# Editing a minibinder against NsrR

The target is the HTH-type transcriptional repressor NsrR from Anaerohalosphaera lusitana.

Target sequence: MTVSKTEMVILRELQVEIIRRNTDYALRAMIFLANEGRSVPARDIAELCGMPYQITAKLLQKLHKTGLVSSKMGPKGGFELSRGPEEIKVTEIVEVIQGPITVNKCTAGSEGCVRSGSCGLCRKLRELQRDVDGFLDGVSLLDFTIERAERAAK

Starting binder sequence: SKKIYIRFMFYYTFRAKLLSFIVKKLLELVGDDDELQEKINNFYEKQKKKFKKEMKKFKKFAEKKN

Computed backbone of the complex, before any changes:
């Protein structure tokens, strides 16, 4: 089934920015914490991940607010994962920072066009989104730990 | 220190695989439309260039930390 000319115009307006800069920084911080297994101060996270401190601190506060990291006060204080790395999906982190990864952010035009009937584009975009969601569904922070990397190398 | 490089390399590999998967699915969606295929391929090349630049920058950072 080929897409219509109108649907082709919508596809030409496709803006795919899969992982934005701040999301990349948040993922780096979370991967770092997954490998440390301890509380780490925001300045150390920023330094060891090669990220600006102010952005790192803001991102850690967002992650804390949503329950992905815990903060600890005092001389051994800092941030740590709130759950084990195997329990935190990559999509949870992405959604906190930039929203869900979507292959076509439906604008009012895209939604209106697809909703006007049995539009082939609507079905194809939903299938595409399901395929992307399936690709992401099995990915947790554990996949980026040294433990997982060493097992894969064997 | 080398283990730090390997950890983030797997993360960047994941990002590359995700991008490649999405591009493959987009190309399947548009079929034989040459103009849309070219747009999608140009998007892919731009994203690959960004990834290579990010990886090069991170590799230099990680080498200085060793």
């Amino acid at each position: 089934m080929t897409v219509s000319k109108t649907e082709m115009v919508i596809l030409r307006e496709l803006q795919v920015e899969i992982i934005r800069r701040n999301t990349d920084y948040a993922l780096r911080a979370m991967i770092f914490l997954a490998n440390e297994g301890r509380s780490v101060p925001a300045r150390d996270i920023a330094e060891l991940c090669g990220m600006p401190y102010q952005i790192t601190a803001k991102l850690l506060q967002k992650l804390h607010k949503t329950g992905l990291v815990s903060s600890k006060m005092g001389p051994k204080g800092g941030f740590e994962l709130s759950r084990g790395p195997e329990e935190i999906k990559v999509t949870e982190i992405v959604e906190v920072i930039q929203g869900p990864i979507t292959v076509n952010k439906c604008t009012a035009g895209s939604e209106g066009c697809v909703r006007s009937g049995s539009c082939g584009l609507c079905r194809k975009l939903r299938e595409l989104q399901r395929d992307v969601d399936g690709f992401l569904d099995g990915v947790s922070l554990l996949d980026f730990t040294i433990e997982r990397a060493e097992r894969a190398a064997k | 220190s080398k283990k730090i490089y390997i950890r983030f390399m797997f993360y960047y590999t994941f990002r590359a695989k995700l991008l490649s998967f999405i591009v493959k699915k987009l190309l399947e969606l548009v079929g034989d439309d040459d103009e849309l295929q070219e747009k999608i391929n140009n998007f892919y090349e731009k994203q690959k260039k960004k990834f290579k630049k990010e990886m090069k920058k991170f590799k230099k950072f990680a080498e200085k930390k060793n």

All structures and outcomes here are computed predictions, not laboratory measurements.

## Candidate 1

Y11F + Y12K + K25G + F61L is expected to reduce affinity sharply, so the starting design remains the incumbent. Without its hydroxyl, binder position 11 cannot hydrogen bond to target D24, and it also leaves target F144. Glycine forfeits K25's salt bridge to target D131, while L61 only grazes target C49 and G50. Any of these losses could contribute.

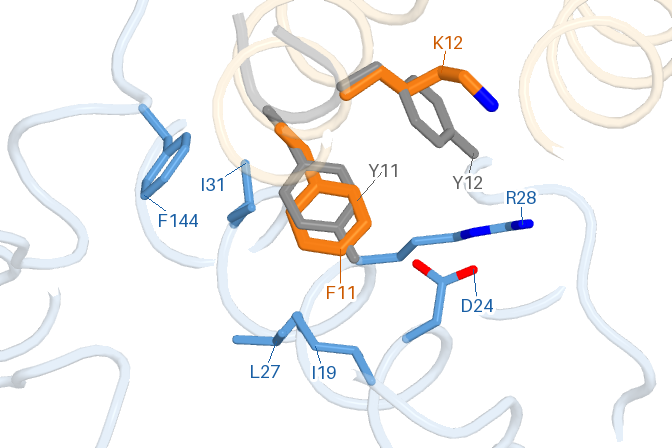
Y11F + Y12K near target D24, R28 and F144, with old side chains gray, new ones orange and target residues blue. The close-ups each come from a single predicted structure, whose polar contacts are dashed; the discussion ignores those that don't recur across predictions.

## Candidate 2

L19Y + F21V + I22M + L36D comes out behind in the prediction. Binder Y19 adds a hydrogen bond to the backbone of target I18, but V21 and M22 both lose target V132, and D36 abandons target L11. The binder also shifts, plausibly because its hydrophobic footing is thinner.

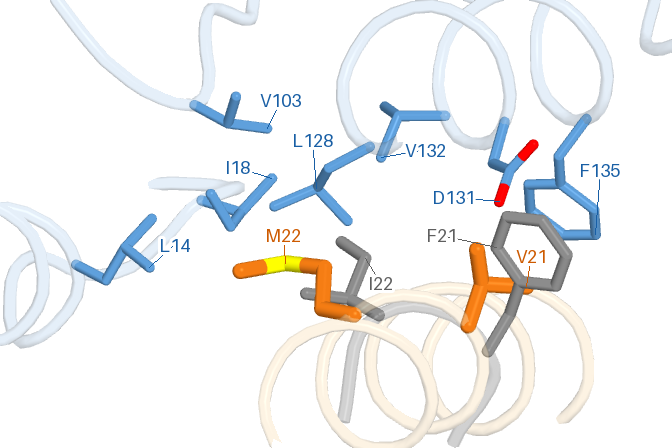
I22M + F21V beside target I18, D131, V132 and F135.

## Candidate 3

F8M + E35R + L36E leaves predicted affinity about level, and the incumbent stays. Binder M8 keeps target R28 but loses I31. Binder E36 sits against the like charge of target E7, which R35 only brushes. These seemingly unhelpful contacts carry no clear net cost.

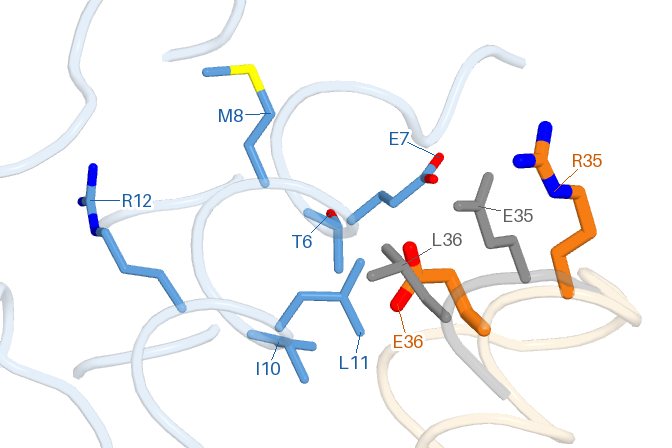
L36E + E35R near target E7, I10 and L11.

## Candidate 4

For F10E + Y11N + Y12I + F43R, the predicted effect is negative. Binder N11 still hydrogen bonds to target D24 but cannot reach L27 or F144, suggesting that the bond alone does not replace tyrosine's ring. Binder E10 puts a charge against nonpolar target F144 and A149, another possible cost.

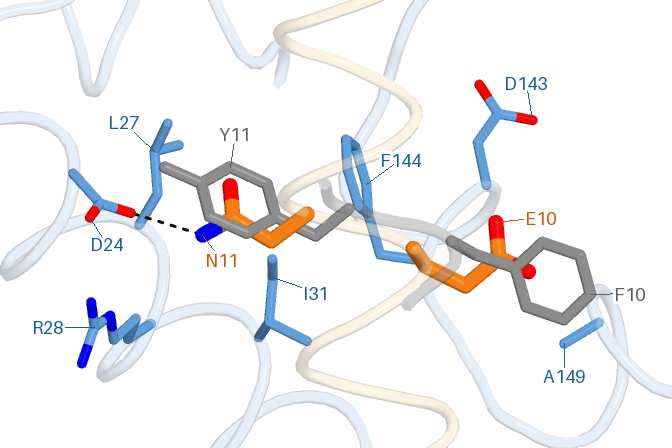
Y11N + F10E with target D24, L27, F144 and A149.

## Candidate 5

R7Y + F8V + I22V + F61K is predicted to destabilize the complex. Binder Y7 gains packing on target I31 and F32, and K61 trades its packing for a hydrogen bond to the backbone of target G50. However, the short V8 loses target R28 and I31, and V22 loses target V132. Shrinking those side chains may outweigh the gains.

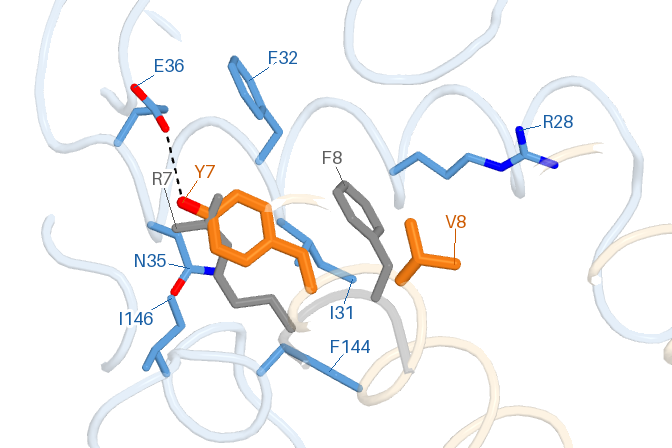
R7Y + F8V near target R28, I31, F32 and N35.

## Candidate 6

L29M + F58Y makes little difference in the prediction and is not kept. Methionine rests on target K124 and L125 as leucine does, and binder position 58 stays at the fringe of target C49. Both swaps largely preserve the existing chemistry.

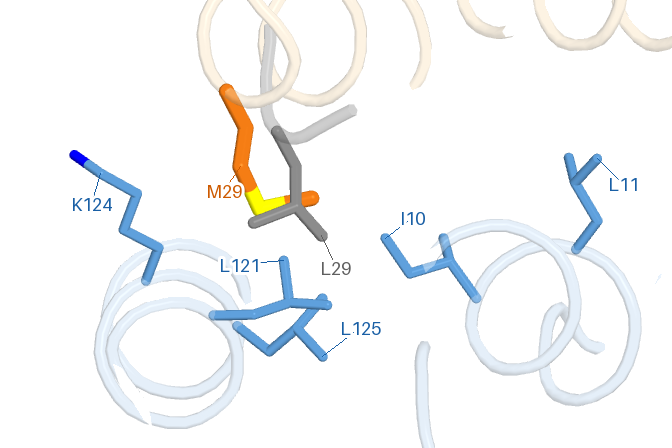
L29M beside target L121, K124 and L125.

## Candidate 7

R7M + F21V + F61H is expected neither to help nor to hurt. Binder M7 exchanges target I146 for I31 and F32, while V21 gives up most of the ring's packing around target F135. Binder H61 hydrogen bonds to the backbone of target E47. Gains and losses may cancel, and the incumbent stands.

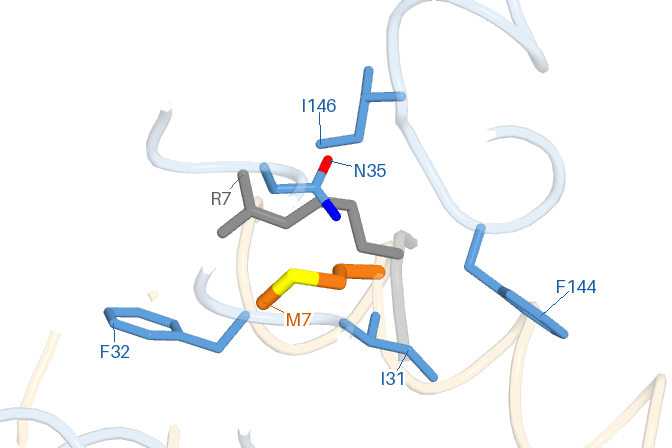
R7M among target I31, F32, N35 and I146.

## Candidate 8

I6E + R7T + F61H is expected to enhance affinity and becomes the incumbent. Where phenylalanine only packs, binder H61 hydrogen bonds to the backbone of target E47, L48 and G50. This is a helix end, where exposed backbone groups can welcome a polar partner. Binder T7 makes only light contact, E6 makes no steady contact, and I4 gains target F32. Since F61H also appears in the neutral candidate 7, it cannot take sole credit.

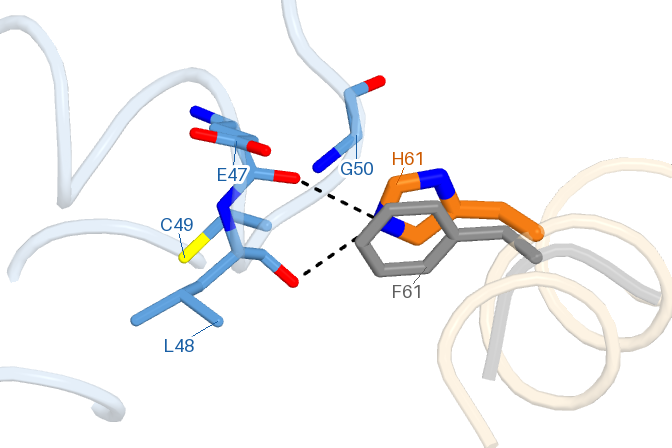
F61H beside target E47, L48, C49 and G50.

## Candidate 9

Y12L + L29I + K65L ties with the incumbent in the prediction and is set aside. Binder L12 loses the hydrogen bond that Y12 now makes to target R28, and L65 swaps a salt bridge with target E47 for packing on L48. Binder I29 trades target L121 for L128. Neither lost polar link appears essential.

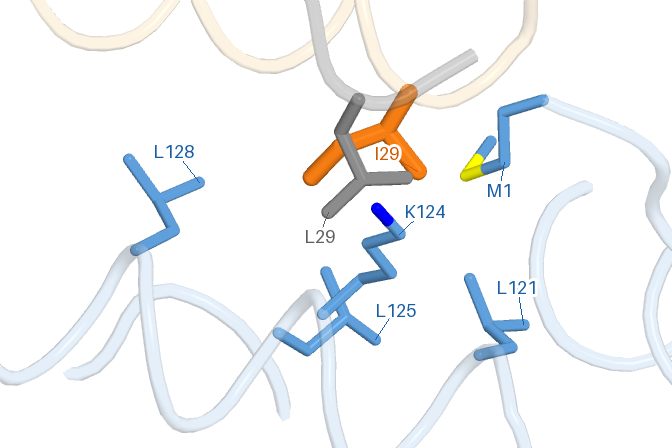
L29I near target L121, K124, L125 and L128.

## Candidate 10

Y12W + I22L + K25I is expected to hurt badly. Binder W12 packs on target R28 instead of hydrogen bonding, and L22 keeps isoleucine's partners. Binder I25 still touches target L128 but cannot pair with D131. That salt bridge also disappears in candidate 1, making it a suspect, although neither candidate isolates it.

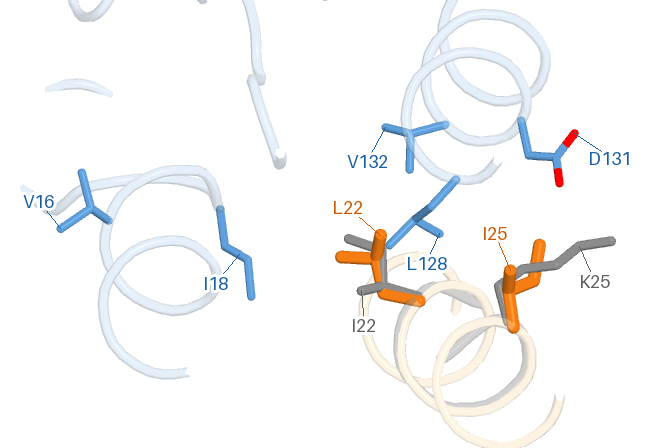
I22L + K25I with target I18, L128, D131 and V132.

## Candidate 11

With K3R + K64R, predicted affinity is essentially unchanged, as is the incumbent. Both edits preserve charge at the interface's margins: binder position 3 still only skims target I146, and position 64 has no lasting partner.

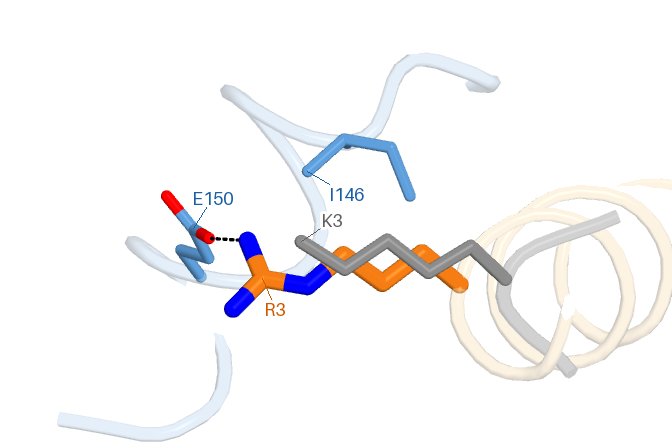
K3R near target I146 and E150.

## Candidate 12

K17W + L29E + H61N falls far behind in the prediction. Binder W17 gains packing on target F135, but F14 and L18 lose hydrophobic contacts nearby. Despite a backbone hydrogen bond to target K124, binder E29 leaves L121 and L125 and approaches the like charge of E127. Binder N61 loses histidine's hydrogen bonds. The damage may have several sources.

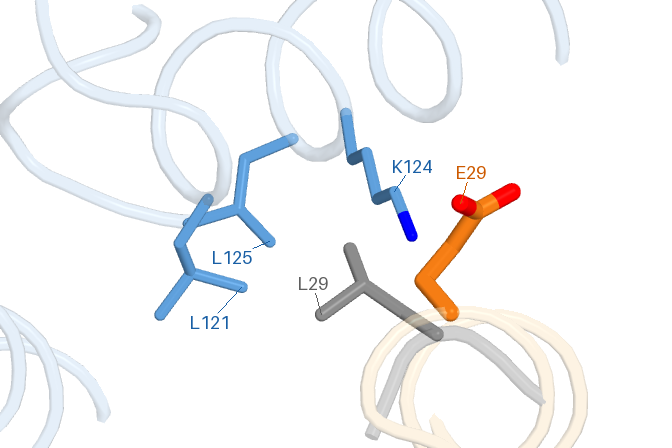
L29E beside target L121, K124 and L125.

## Candidate 13

The predicted effect of Y11R + F14M is strongly negative, and the binder has no reliable placement on the target. In the incumbent, Y11 bonds to target D24 and lies on L27, I31 and F144, while F14 nestles among target V90, F135, L136, V139 and F144. Replacing both rings with flexible chains probably removes a central anchor.

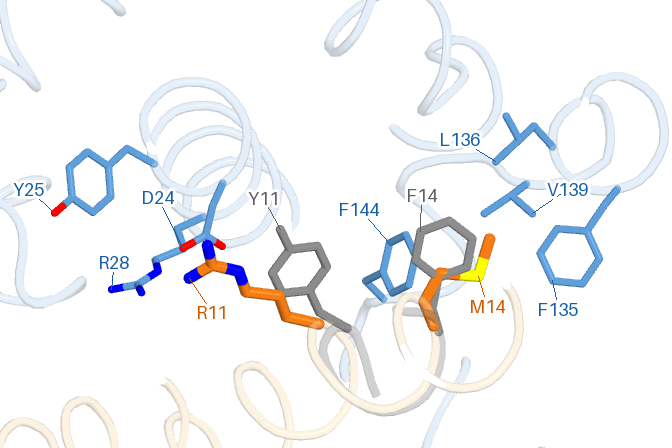
Y11R + F14M laid onto the incumbent's pose, near target D24, F135, L136 and F144.

## Candidate 14

K3R + F8M + F21V + E35R is predicted to stabilize the complex and takes over as the incumbent. Binder R3 packs on target I146 and forms a salt bridge with E150, while R35 pairs with target E7. M8 and V21 pack less than the rings they replace, though binder K17 gains target F135. The charge pairs plausibly help, but every edit here has appeared earlier without a net gain, so the benefit seems to depend on context.

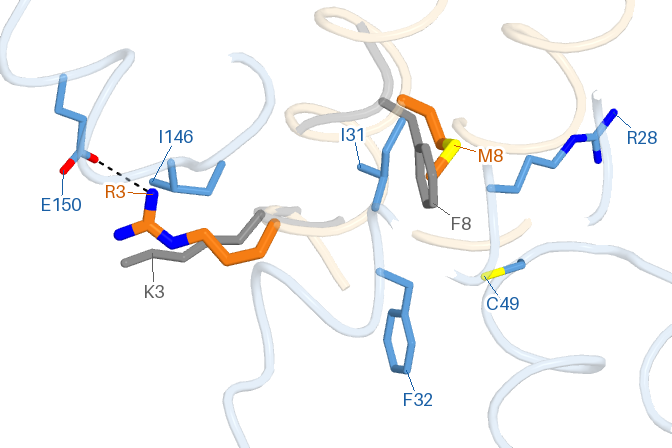
F8M + K3R with target R28, I31, I146 and E150.

## Candidate 15

F10L + F43W comes out ahead in the prediction, and both edits carry forward. Binder L10 lets go of target T145 but keeps F144, I146 and A149, so a smaller hydrophobe appears sufficient. Binder W43 retains packing on target L14 and adds a hydrogen bond to its backbone, which phenylalanine cannot offer. That bond is a plausible contributor, though the edits are not tested separately.

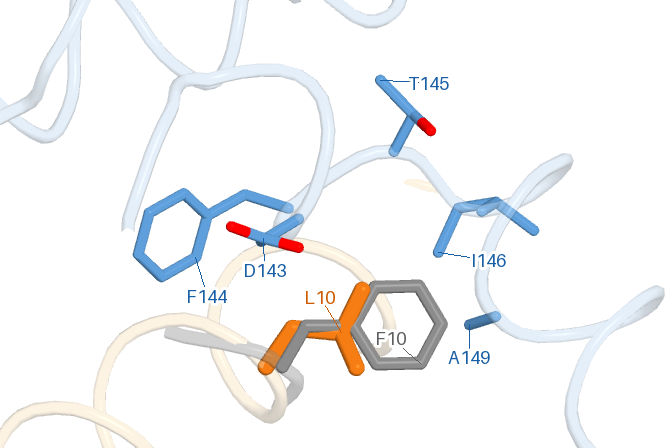
F10L against target F144, T145, I146 and A149.

## Candidate 16

K17R + L29I + Y44R has no clear predicted effect and is not adopted. Binder R17 lies on target F135 as lysine does, I29 keeps target K124 but loses L121, and position 44 stays out of steady contact. A new salt bridge from binder K50 to target E17 coincides with lost packing at binder L18 and I22.

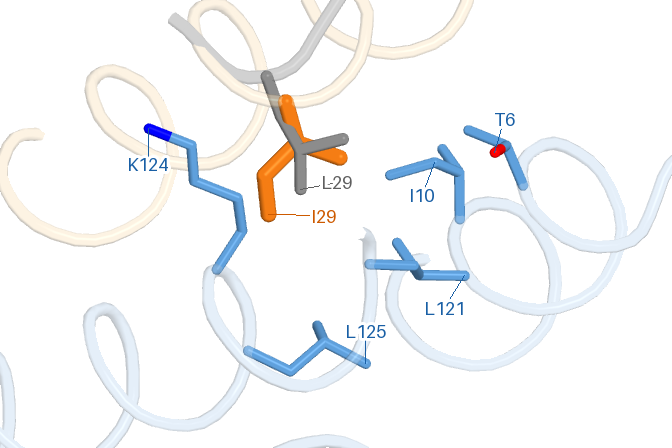
L29I near target L121, K124 and L125.

## The resulting design

Candidate 15 is the best overall. It carries K3R + I6E + R7T + F8M + F10L + F21V + E35R + F43W + F61H, has a confidently modelled interface, and comes out far ahead of the start in the prediction.

Final binder sequence: SKRIYETMMLYYTFRAKLLSVIVKKLLELVGDDDRLQEKINNWYEKQKKKFKKEMKKFKKHAEKKN

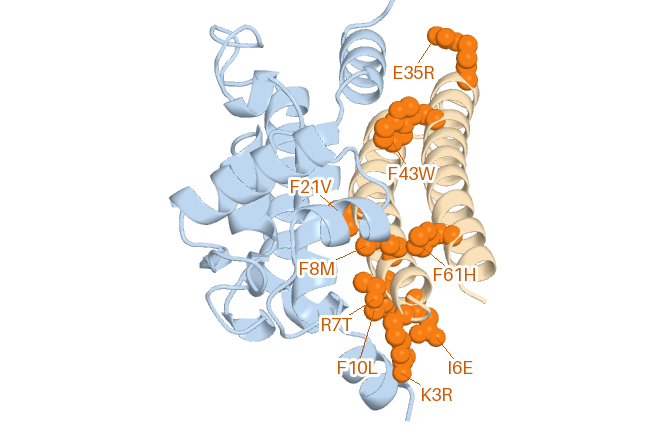
The whole final complex, with the target pale blue, the binder pale orange and side chains that differ from the start as orange spheres.

## What the predictions favor

Because edits come in groups, these preferences are inferences. The binder's first helix carries most of the interface. The predictions favor tyrosine at 11, combining a hydrogen bond to target D24 with ring packing, and hydrophobic F14 and L18 against target F135 and L136. Binder R15 also pairs with target D24. Further along, they favor I22 against target I18 and V132, and K25 beside acidic target E127 and D131. Every candidate altering binder Y11, F14, I22 or K25 falls behind.

Binder positions 10 and 29 suit nonpolar side chains, while 8 and 21 can do without rings. At the edges, the favored design has arginines at 3 and 35 facing target E150 and E7, and tryptophan at 43 bonding to the backbone of target L14. H61 is retained, but its hydrogen bonds do not persist in the final model.

The predictions argue against replacing the central aromatic pair, removing the positive charge at binder position 25, or putting acids at 10 and 29, where the target offers hydrophobic packing.